# Designing a nanobody against deoxynogalonate monooxygenase

The target is deoxynogalonate monooxygenase, an enzyme from actinomycetes. The site of interest is a largely helical surface bordered by strands and loops.

Target sequence: MPTRVNDGVDADEVTFVNRFTVHGGPAEFESVFARTAAFFARQPGFVRHTLLRERDKDNSYVNIAVWTDHDAFRRALAQPGFLPHATALRALSTSEHGLFTARQTLPEGGDTTGSGHR

The binder is a 120-residue nanobody with antigen-binding loops CDR1, CDR2 and CDR3.

Starting sequence: QLQLVETGGGLVKPGGSLRLSCVVSGFNVYPHFMAWVRQAPGKELEWVSDILPLVNFRYYADSVKGRFTISTDNAKNTLYLQMSSLKPEDTAVYYCARTSDDDPHGYDYWGQGTQVTVSS

Predicted starting complex, target first:
Amino acid sequence: MPTRVNDGVDADEVTFVNRFTVHGGPAEFESVFARTAAFFARQPGFVRHTLLRERDKDNSYVNIAVWTDHDAFRRALAQPGFLPHATALRALSTSEHGLFTARQTLPEGGDTTGSGHR
Amino acid sequence: QLQLVETGGGLVKPGGSLRLSCVVSGFNVYPHFMAWVRQAPGKELEWVSDILPLVNFRYYADSVKGRFTISTDNAKNTLYLQMSSLKPEDTAVYYCARTSDDDPHGYDYWGQGTQVTVSS
């Protein structure tokens, strides 16, 4: 099978950043998101996530999720169990995403590419 | 009766455009990574682009980024590849395929392919 070509660094941790604009109720959105996060937390390669809400806008959220590598992220998205979670989120919000690699982390000793242990 | 049928290939001059279509029956494209993969004469298969329609996540090979656009019409269960600024090195048979749920580098189902020829 052909090797997949992607612009990201495939061997490194990837950080998924997804900005949501919520049209439904914020409380309902956070509930749906928590269940979605629980699903992803069970998938191989999940590292951690944080859901942020903008201080001055109650309908603006950012999810920051770290995965061990790009393939792990792709496999998690491809699982059939994601469909009902994605459907529920799309009913309440729209979003825009990016996939990133860490370049700088403070305090020093954070793992940006699997190095810098202290 | 699972079927993926590509159309829209043809002969085009460098700098030209083509739109490929892939009509899918037997499964819904919406929750699956769907891909375009190409094979130039005498070359290995090369992944071109894929999309997860459920969340509209789109990815492109470096060689086509900025020139090709992948999309779906979920109501028609159809995958598209809009190709522009075509180059002779884009000459290939283009296949529509479903990416494996368990292996992002593997494919479960393939179409028969459509020929794209970019020549002066």

Numbering is sequential along each chain, rather than by an antibody scheme. Initially, CDR2 covers hydrophobic target residues including L77, F82 and L83, while CDR3 meets the target's charged D71, R74 and R75. All structures and binding effects here are predicted, not measured. Each round mutates the running best binder, which changes only when a variant beats it.

## Round 1: F33L and Y107F

Binder F33 in CDR1 rests against target R74, L77 and A78, while binder Y107 in CDR3 grazes target M1 and P2. Introduce F33L and Y107F, and what you get is a predicted decline in binding. No reliable pose emerges, but leucine may cover the helix less fully than phenylalanine.

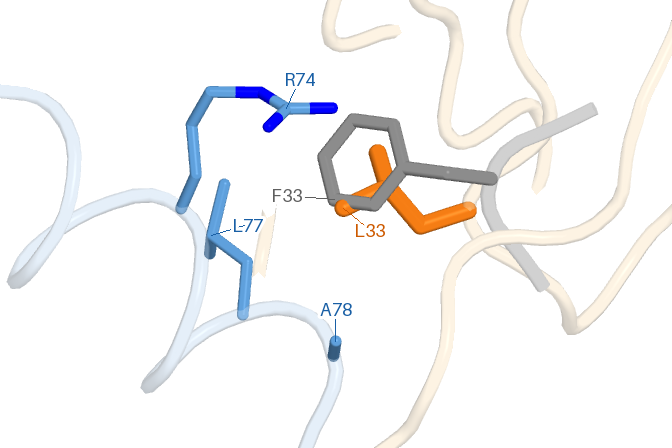
F33L beside target R74, L77 and A78, with the old side chain gray, the new one orange and target residues blue. Each close-up shows one of several predicted models, with close polar atoms joined by dashes; some don't hold up in repeat predictions, and the text doesn't count them.

## Round 2: N56G and F57I

In CDR2, N56 has no persistent contact, and F57 lies against target F16, L77 and H97. The binder with N56G and F57I is a stronger predicted hit and becomes the running best.

I57 trades target L77 for F73, and G56 brushes target H97. Elsewhere, binder Y30 and Y59 gain hydrogen bonds to target R90 and H70, respectively, while binder F33 loses target L77 and A78. Flexible glycine and a smaller hydrophobic side chain may together let the loop settle differently.

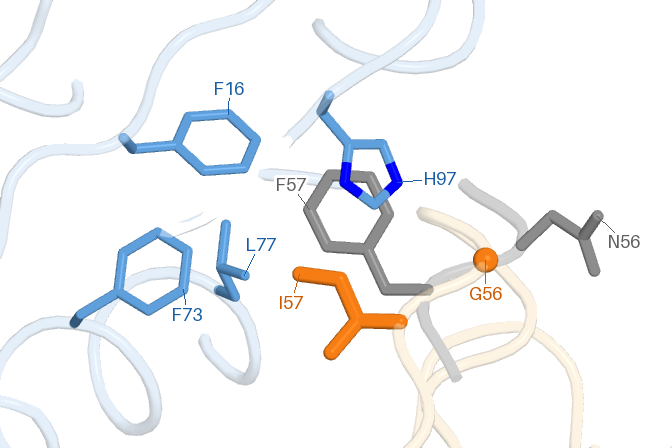
F57I and N56G with target F16, F73, L77 and H97.

## Round 3: V55I and H105D

Binder V55 nestles against target L77, F82 and H97, with a backbone hydrogen bond to the last. Binder H105 hydrogen-bonds to target D71. Carrying V55I and H105D, the modelled complex appears much less stable than the running best. Its geometry is uncertain, but aspartate could repel target D71, and isoleucine could crowd a snug site.

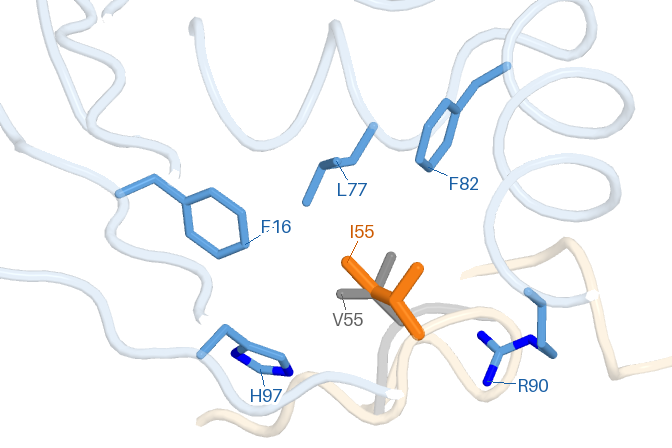
V55I among target L77, F82 and H97.

## Round 4: L54T, G56L and I57D

In CDR2, L54 covers target F82, L83 and A86, G56 skims target H97, and I57 meets target F16, F73 and H97. Introduce L54T, G56L and I57D, and predicted binding falls sharply, with no dependable pose. Putting polar or charged groups against hydrophobic surface probably strips them of water without compensation.

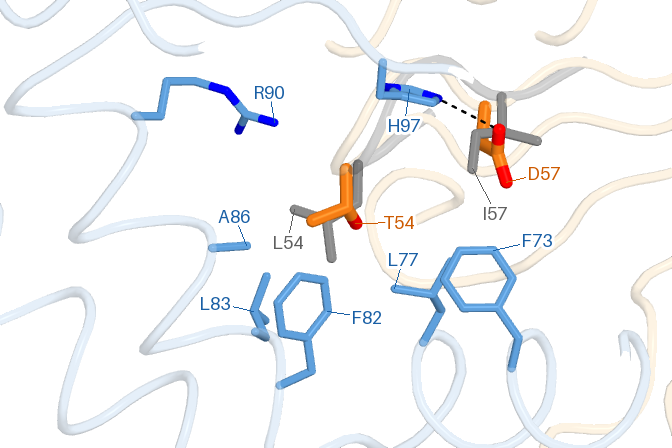
L54T and I57D with target F73, F82, L83 and H97.

## Round 5: G56Y, H105N and Y107V

Binder G56 sits by target H97, binder H105 bonds to target D71, and binder Y107 now lacks a steady partner. The binder with G56Y, H105N and Y107V is a far weaker predicted hit, and its placement is unresolved. Tyrosine may not fit where glycine does, and asparagine may miss histidine's hydrogen bond.

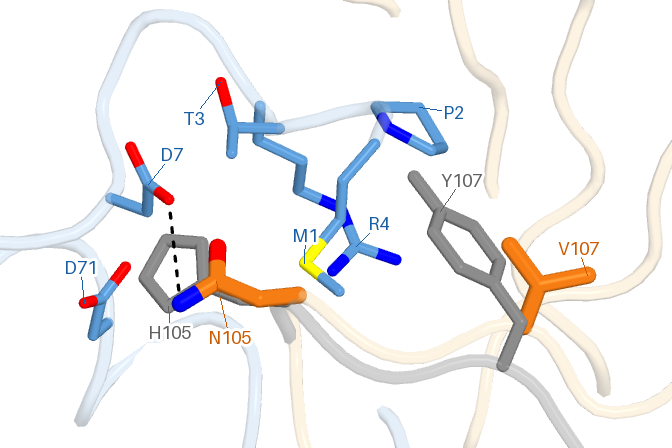
H105N and Y107V near target M1, P2 and D71.

## Round 6: L54W and D101L

Besides its hydrophobic packing, binder L54 has a backbone hydrogen bond to target R90. D101 in CDR3 has one to target Q79. Carrying L54W and D101L, the modelled complex appears far less stable. No clear pose explains this, though tryptophan may be too bulky for leucine's place.

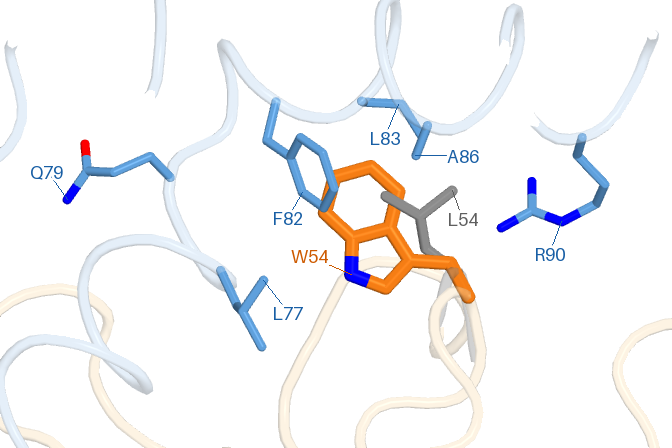
L54W against target F82, L83, A86 and R90.

## Round 7: Y30D and G56Y

Binder Y30 leans on target L83 and hydrogen-bonds to target R90, while binder G56 lightly meets target H97. Introduce Y30D and G56Y, and what you get is a steep predicted decline, with no trustworthy pose. Every variant with a bulky residue at 56 fares badly, which suggests limited room, although none isolates that mutation.

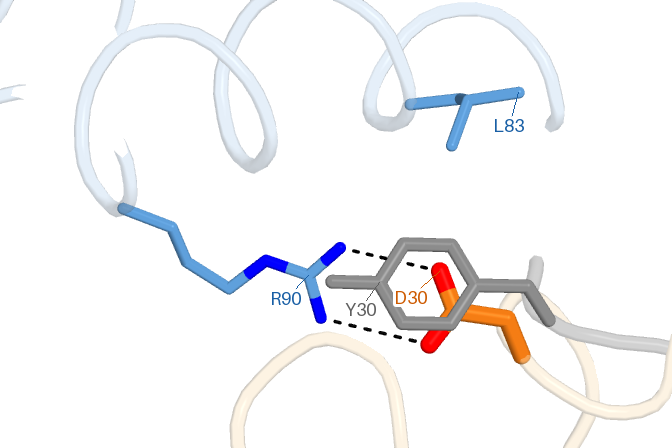
Y30D beside target L83 and R90.

## Round 8: Y30R and V55L

Binder Y30 contacts target L83 and R90, and binder V55 fits against target L77, F82 and H97. The binder with Y30R and V55L is a much weaker computed hit, of uncertain orientation. Arginine may repel target R90, while leucine, like isoleucine earlier, may overfill valine's space.

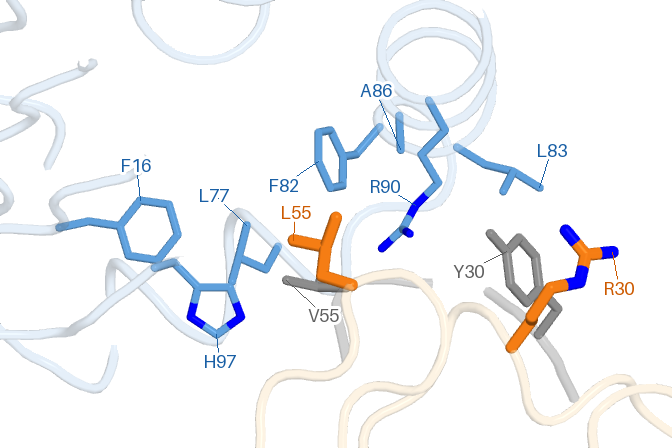
V55L and Y30R with target L77, F82, R90 and H97.

## Round 9: Y30N and F33L

In CDR1, Y30 reaches target L83 and R90, and F33 lies on target R74. Carrying Y30N and F33L, the modelled complex appears far less stable and has no settled arrangement. F33L recurs from round 1, hinting that an aromatic ring suits the flat, charged end of arginine.

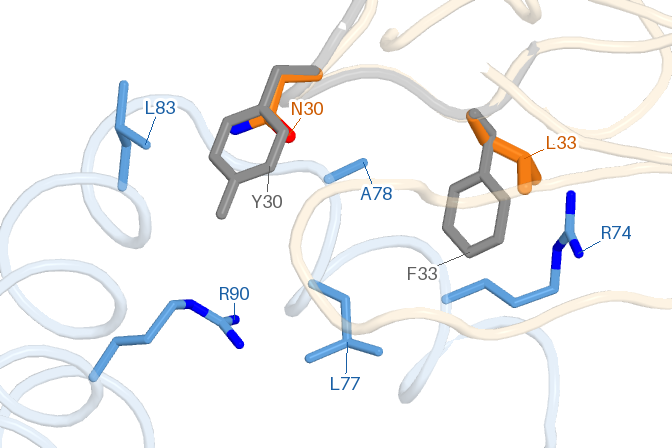
F33L and Y30N, laid onto the earlier design's pose, with target R74, L83 and R90.

## Round 10: D50Y and I57N

In CDR2, D50 forms a salt bridge with target R74, and I57 touches target F16, F73 and H97. Introduce D50Y and I57N, and expected binding drops heavily. The new contacts are unclear, but losing either the charge pair or the hydrophobic packing could account for it.

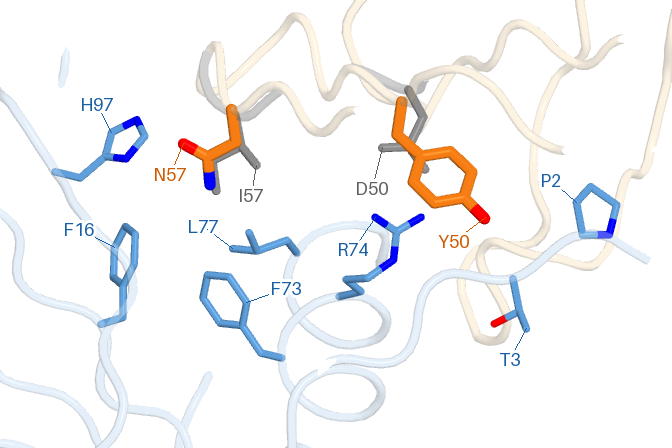
I57N and D50Y, laid onto the earlier design's pose, with target F16, F73 and R74.

## Round 11: F33L and L54F

Binder F33 rests on target R74, and binder L54 on target F82, L83 and A86. The binder with F33L and L54F is a far weaker predicted hit, without a convincing pose. Both positions stay hydrophobic, so shape probably matters at one or both.

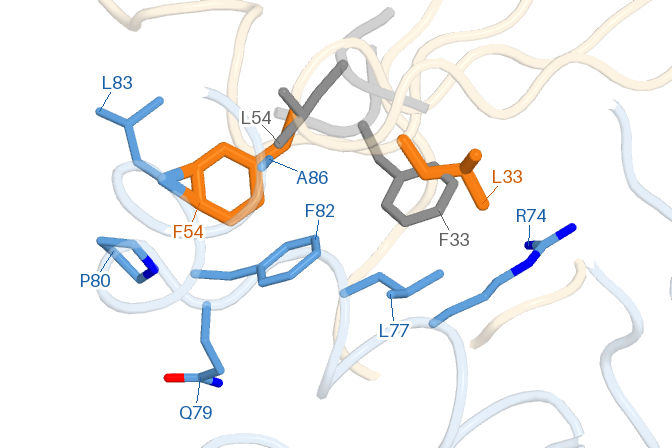
L54F and F33L with target R74, F82, L83 and A86.

## Round 12: D50S and D102G

Binder D50 pairs with target R74, whereas D102 in CDR3 only grazes target R75 and Q79. Carrying D50S and D102G, the modelled complex appears much less stable, with its geometry unresolved. The lost salt bridge is the likelier cause, though glycine might also loosen CDR3.

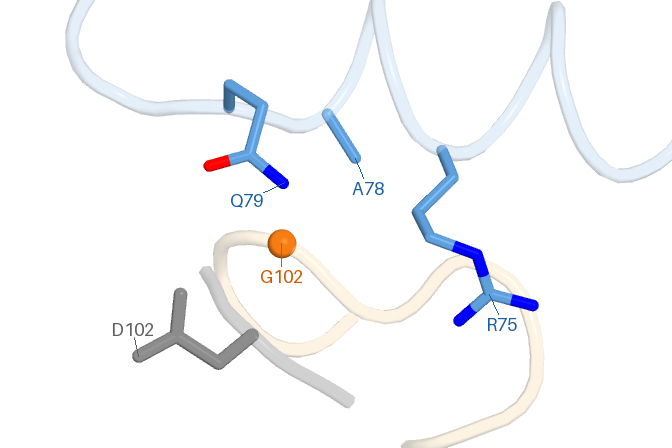
D102G near target R75, A78 and Q79.

## Round 13: Y30D, L54I and D102E

Binder Y30 and L54 both engage target L83 and R90, and binder D102 skirts target R75 and Q79. Introduce Y30D, L54I and D102E, and what you get is a large predicted loss and no reliable placement. Aspartate may sit poorly beside target L83, and isoleucine's branch near the backbone may disturb CDR2.

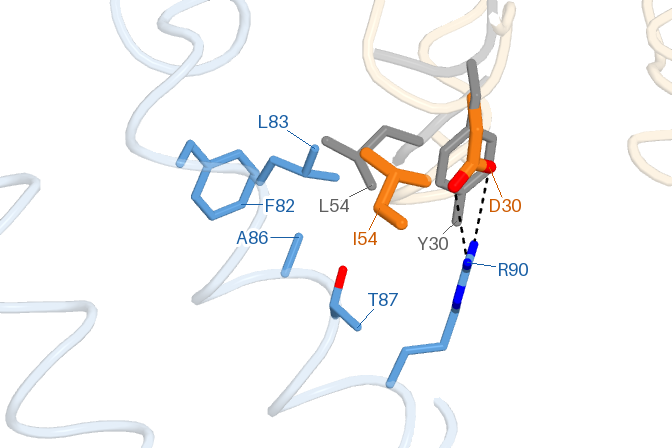
L54I and Y30D with target F82, L83, A86 and R90.

## Round 14: P104H and Y107W

In CDR3, P104 presses against target D71, R74 and R75, while binder Y107 makes no lasting contact. The binder with P104H and Y107W is a much weaker computed hit that cannot be placed with confidence. Proline's compact, rigid ring may be what fits this loop to the helix.

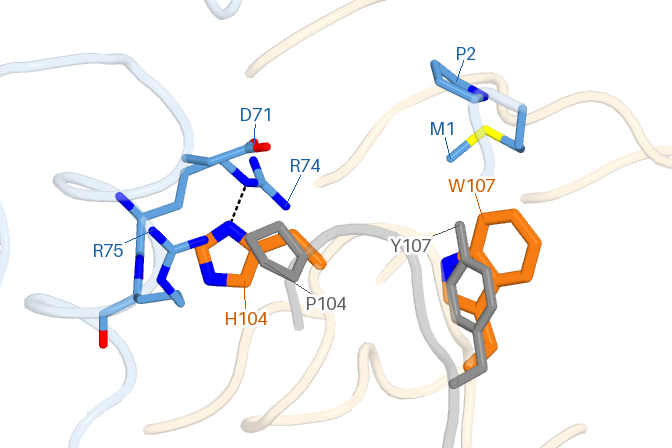
P104H and Y107W with target P2, D71, R74 and R75.

## Round 15: F33M and P104Q

Binder F33 and P104 both lie against target R74, and the proline also meets target D71 and R75. Carrying F33M and P104Q, the modelled complex appears far less stable. The pose is doubtful, but replacing rings with flexible chains plausibly weakens packing around target R74.

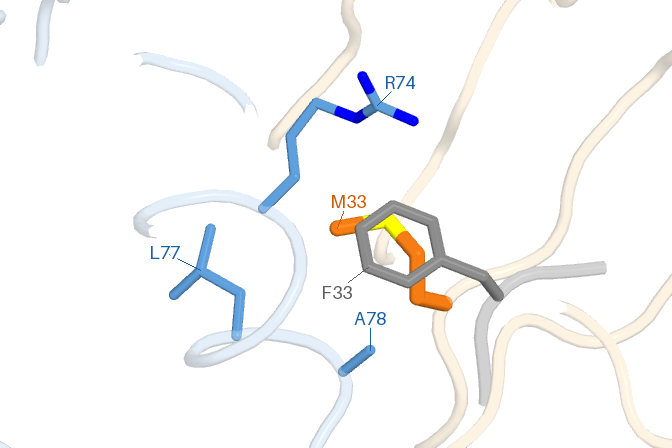
F33M beside target R74, L77 and A78.

## Round 16: Y30L and D101P

The running best still comes from round 2. Its Y30 contacts target L83 and R90, and its D101 has a backbone hydrogen bond to target Q79. Introduce Y30L and D101P, and what you get is a predicted improvement, so both carry forward.

L30 holds no steady contact, and P101 merely brushes target R75, A78 and Q79. These contacts do not explain the gain, though proline might preorganize CDR3.

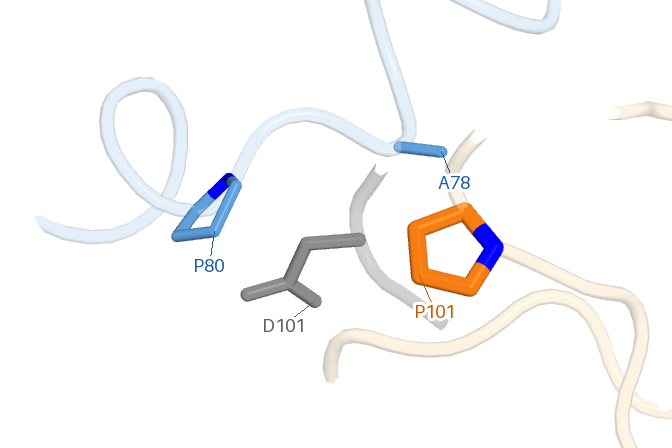
D101P near target A78 and P80.

## Round 17: P31S and P101A

P31 in CDR1 has no regular partner, and binder P101 only skims the target around A78. The binder with P31S and P101A is a stronger predicted hit and takes over as the running best. S31 now packs against target L83, and A101 against target A78. Removing the prolines may let the loops approach more closely, but neither mutation is tested alone.

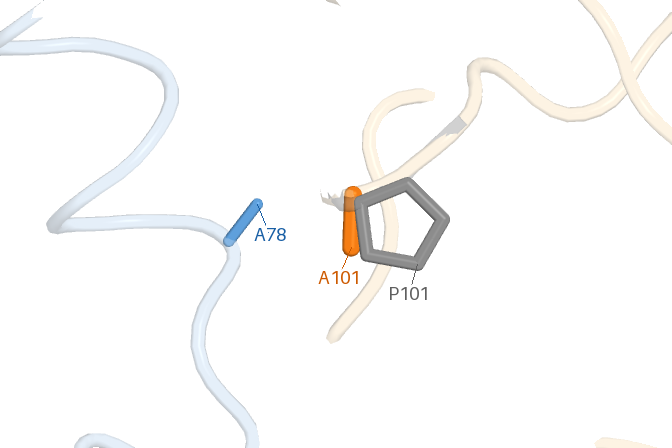
P101A beside target A78.

## Round 18: L30Y, S31P and P53E

Binder L30 now grazes target L83 and R90, binder S31 rests on target L83, and P53 in CDR2 has no stable contact. Carrying L30Y, S31P and P53E, the modelled complex appears more stable than the running best, and all are kept.

Y30 regains its hydrogen bond to target R90, and E53 lightly touches that arginine, perhaps adding charge attraction. P31 keeps the packing on target L83, so serine is not required for it. Binder A101 gains a backbone hydrogen bond to target Q79, while binder I57 loses target H97.

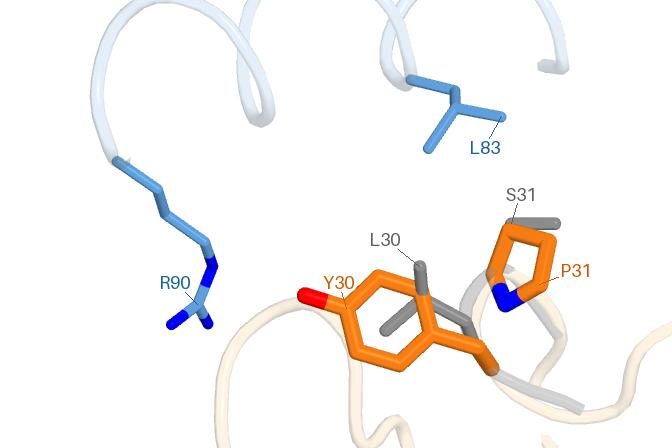
L30Y and S31P with target L83 and R90.

## The overall best design

The round 18 variant is predicted to bind far better than the start, from which it differs by P53E, N56G, F57I and D101A.

Final sequence: QLQLVETGGGLVKPGGSLRLSCVVSGFNVYPHFMAWVRQAPGKELEWVSDILELVGIRYYADSVKGRFTISTDNAKNTLYLQMSSLKPEDTAVYYCARTSADDPHGYDYWGQGTQVTVSS

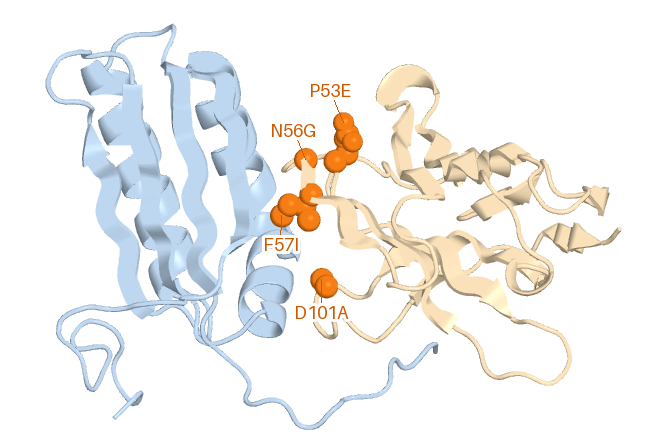
The final complex, with the target pale blue, the binder pale orange and side chains that differ from the start as orange spheres.

## What this target wants

The predictions favor closely fitted aliphatic side chains in CDR2: L52 on target L77, L54 on target F82, L83 and A86, V55 on target L77, F82 and H97, and I57 on target F73. Backbone hydrogen bonds link binder L54 to target R90, and binder V55 and G56 to target H97.

Around target R74, they favor the binder's acidic D50, aromatic F33 and compact P104. Binder H105, Y59 and Y30 supply hydrogen bonds to target D71, H70 and R90, respectively, although leucine is tolerated at 30. A small residue at binder position 101 suits target A78.

Because the mutations come in groups, individual penalties remain inferences. Still, the predictions argue against bulk at binder positions 55 and 56, polar replacements at 57, and charged or small polar residues at 30. They also disfavor replacing binder F33, D50, L54, P104 or H105, even with a similar side chain.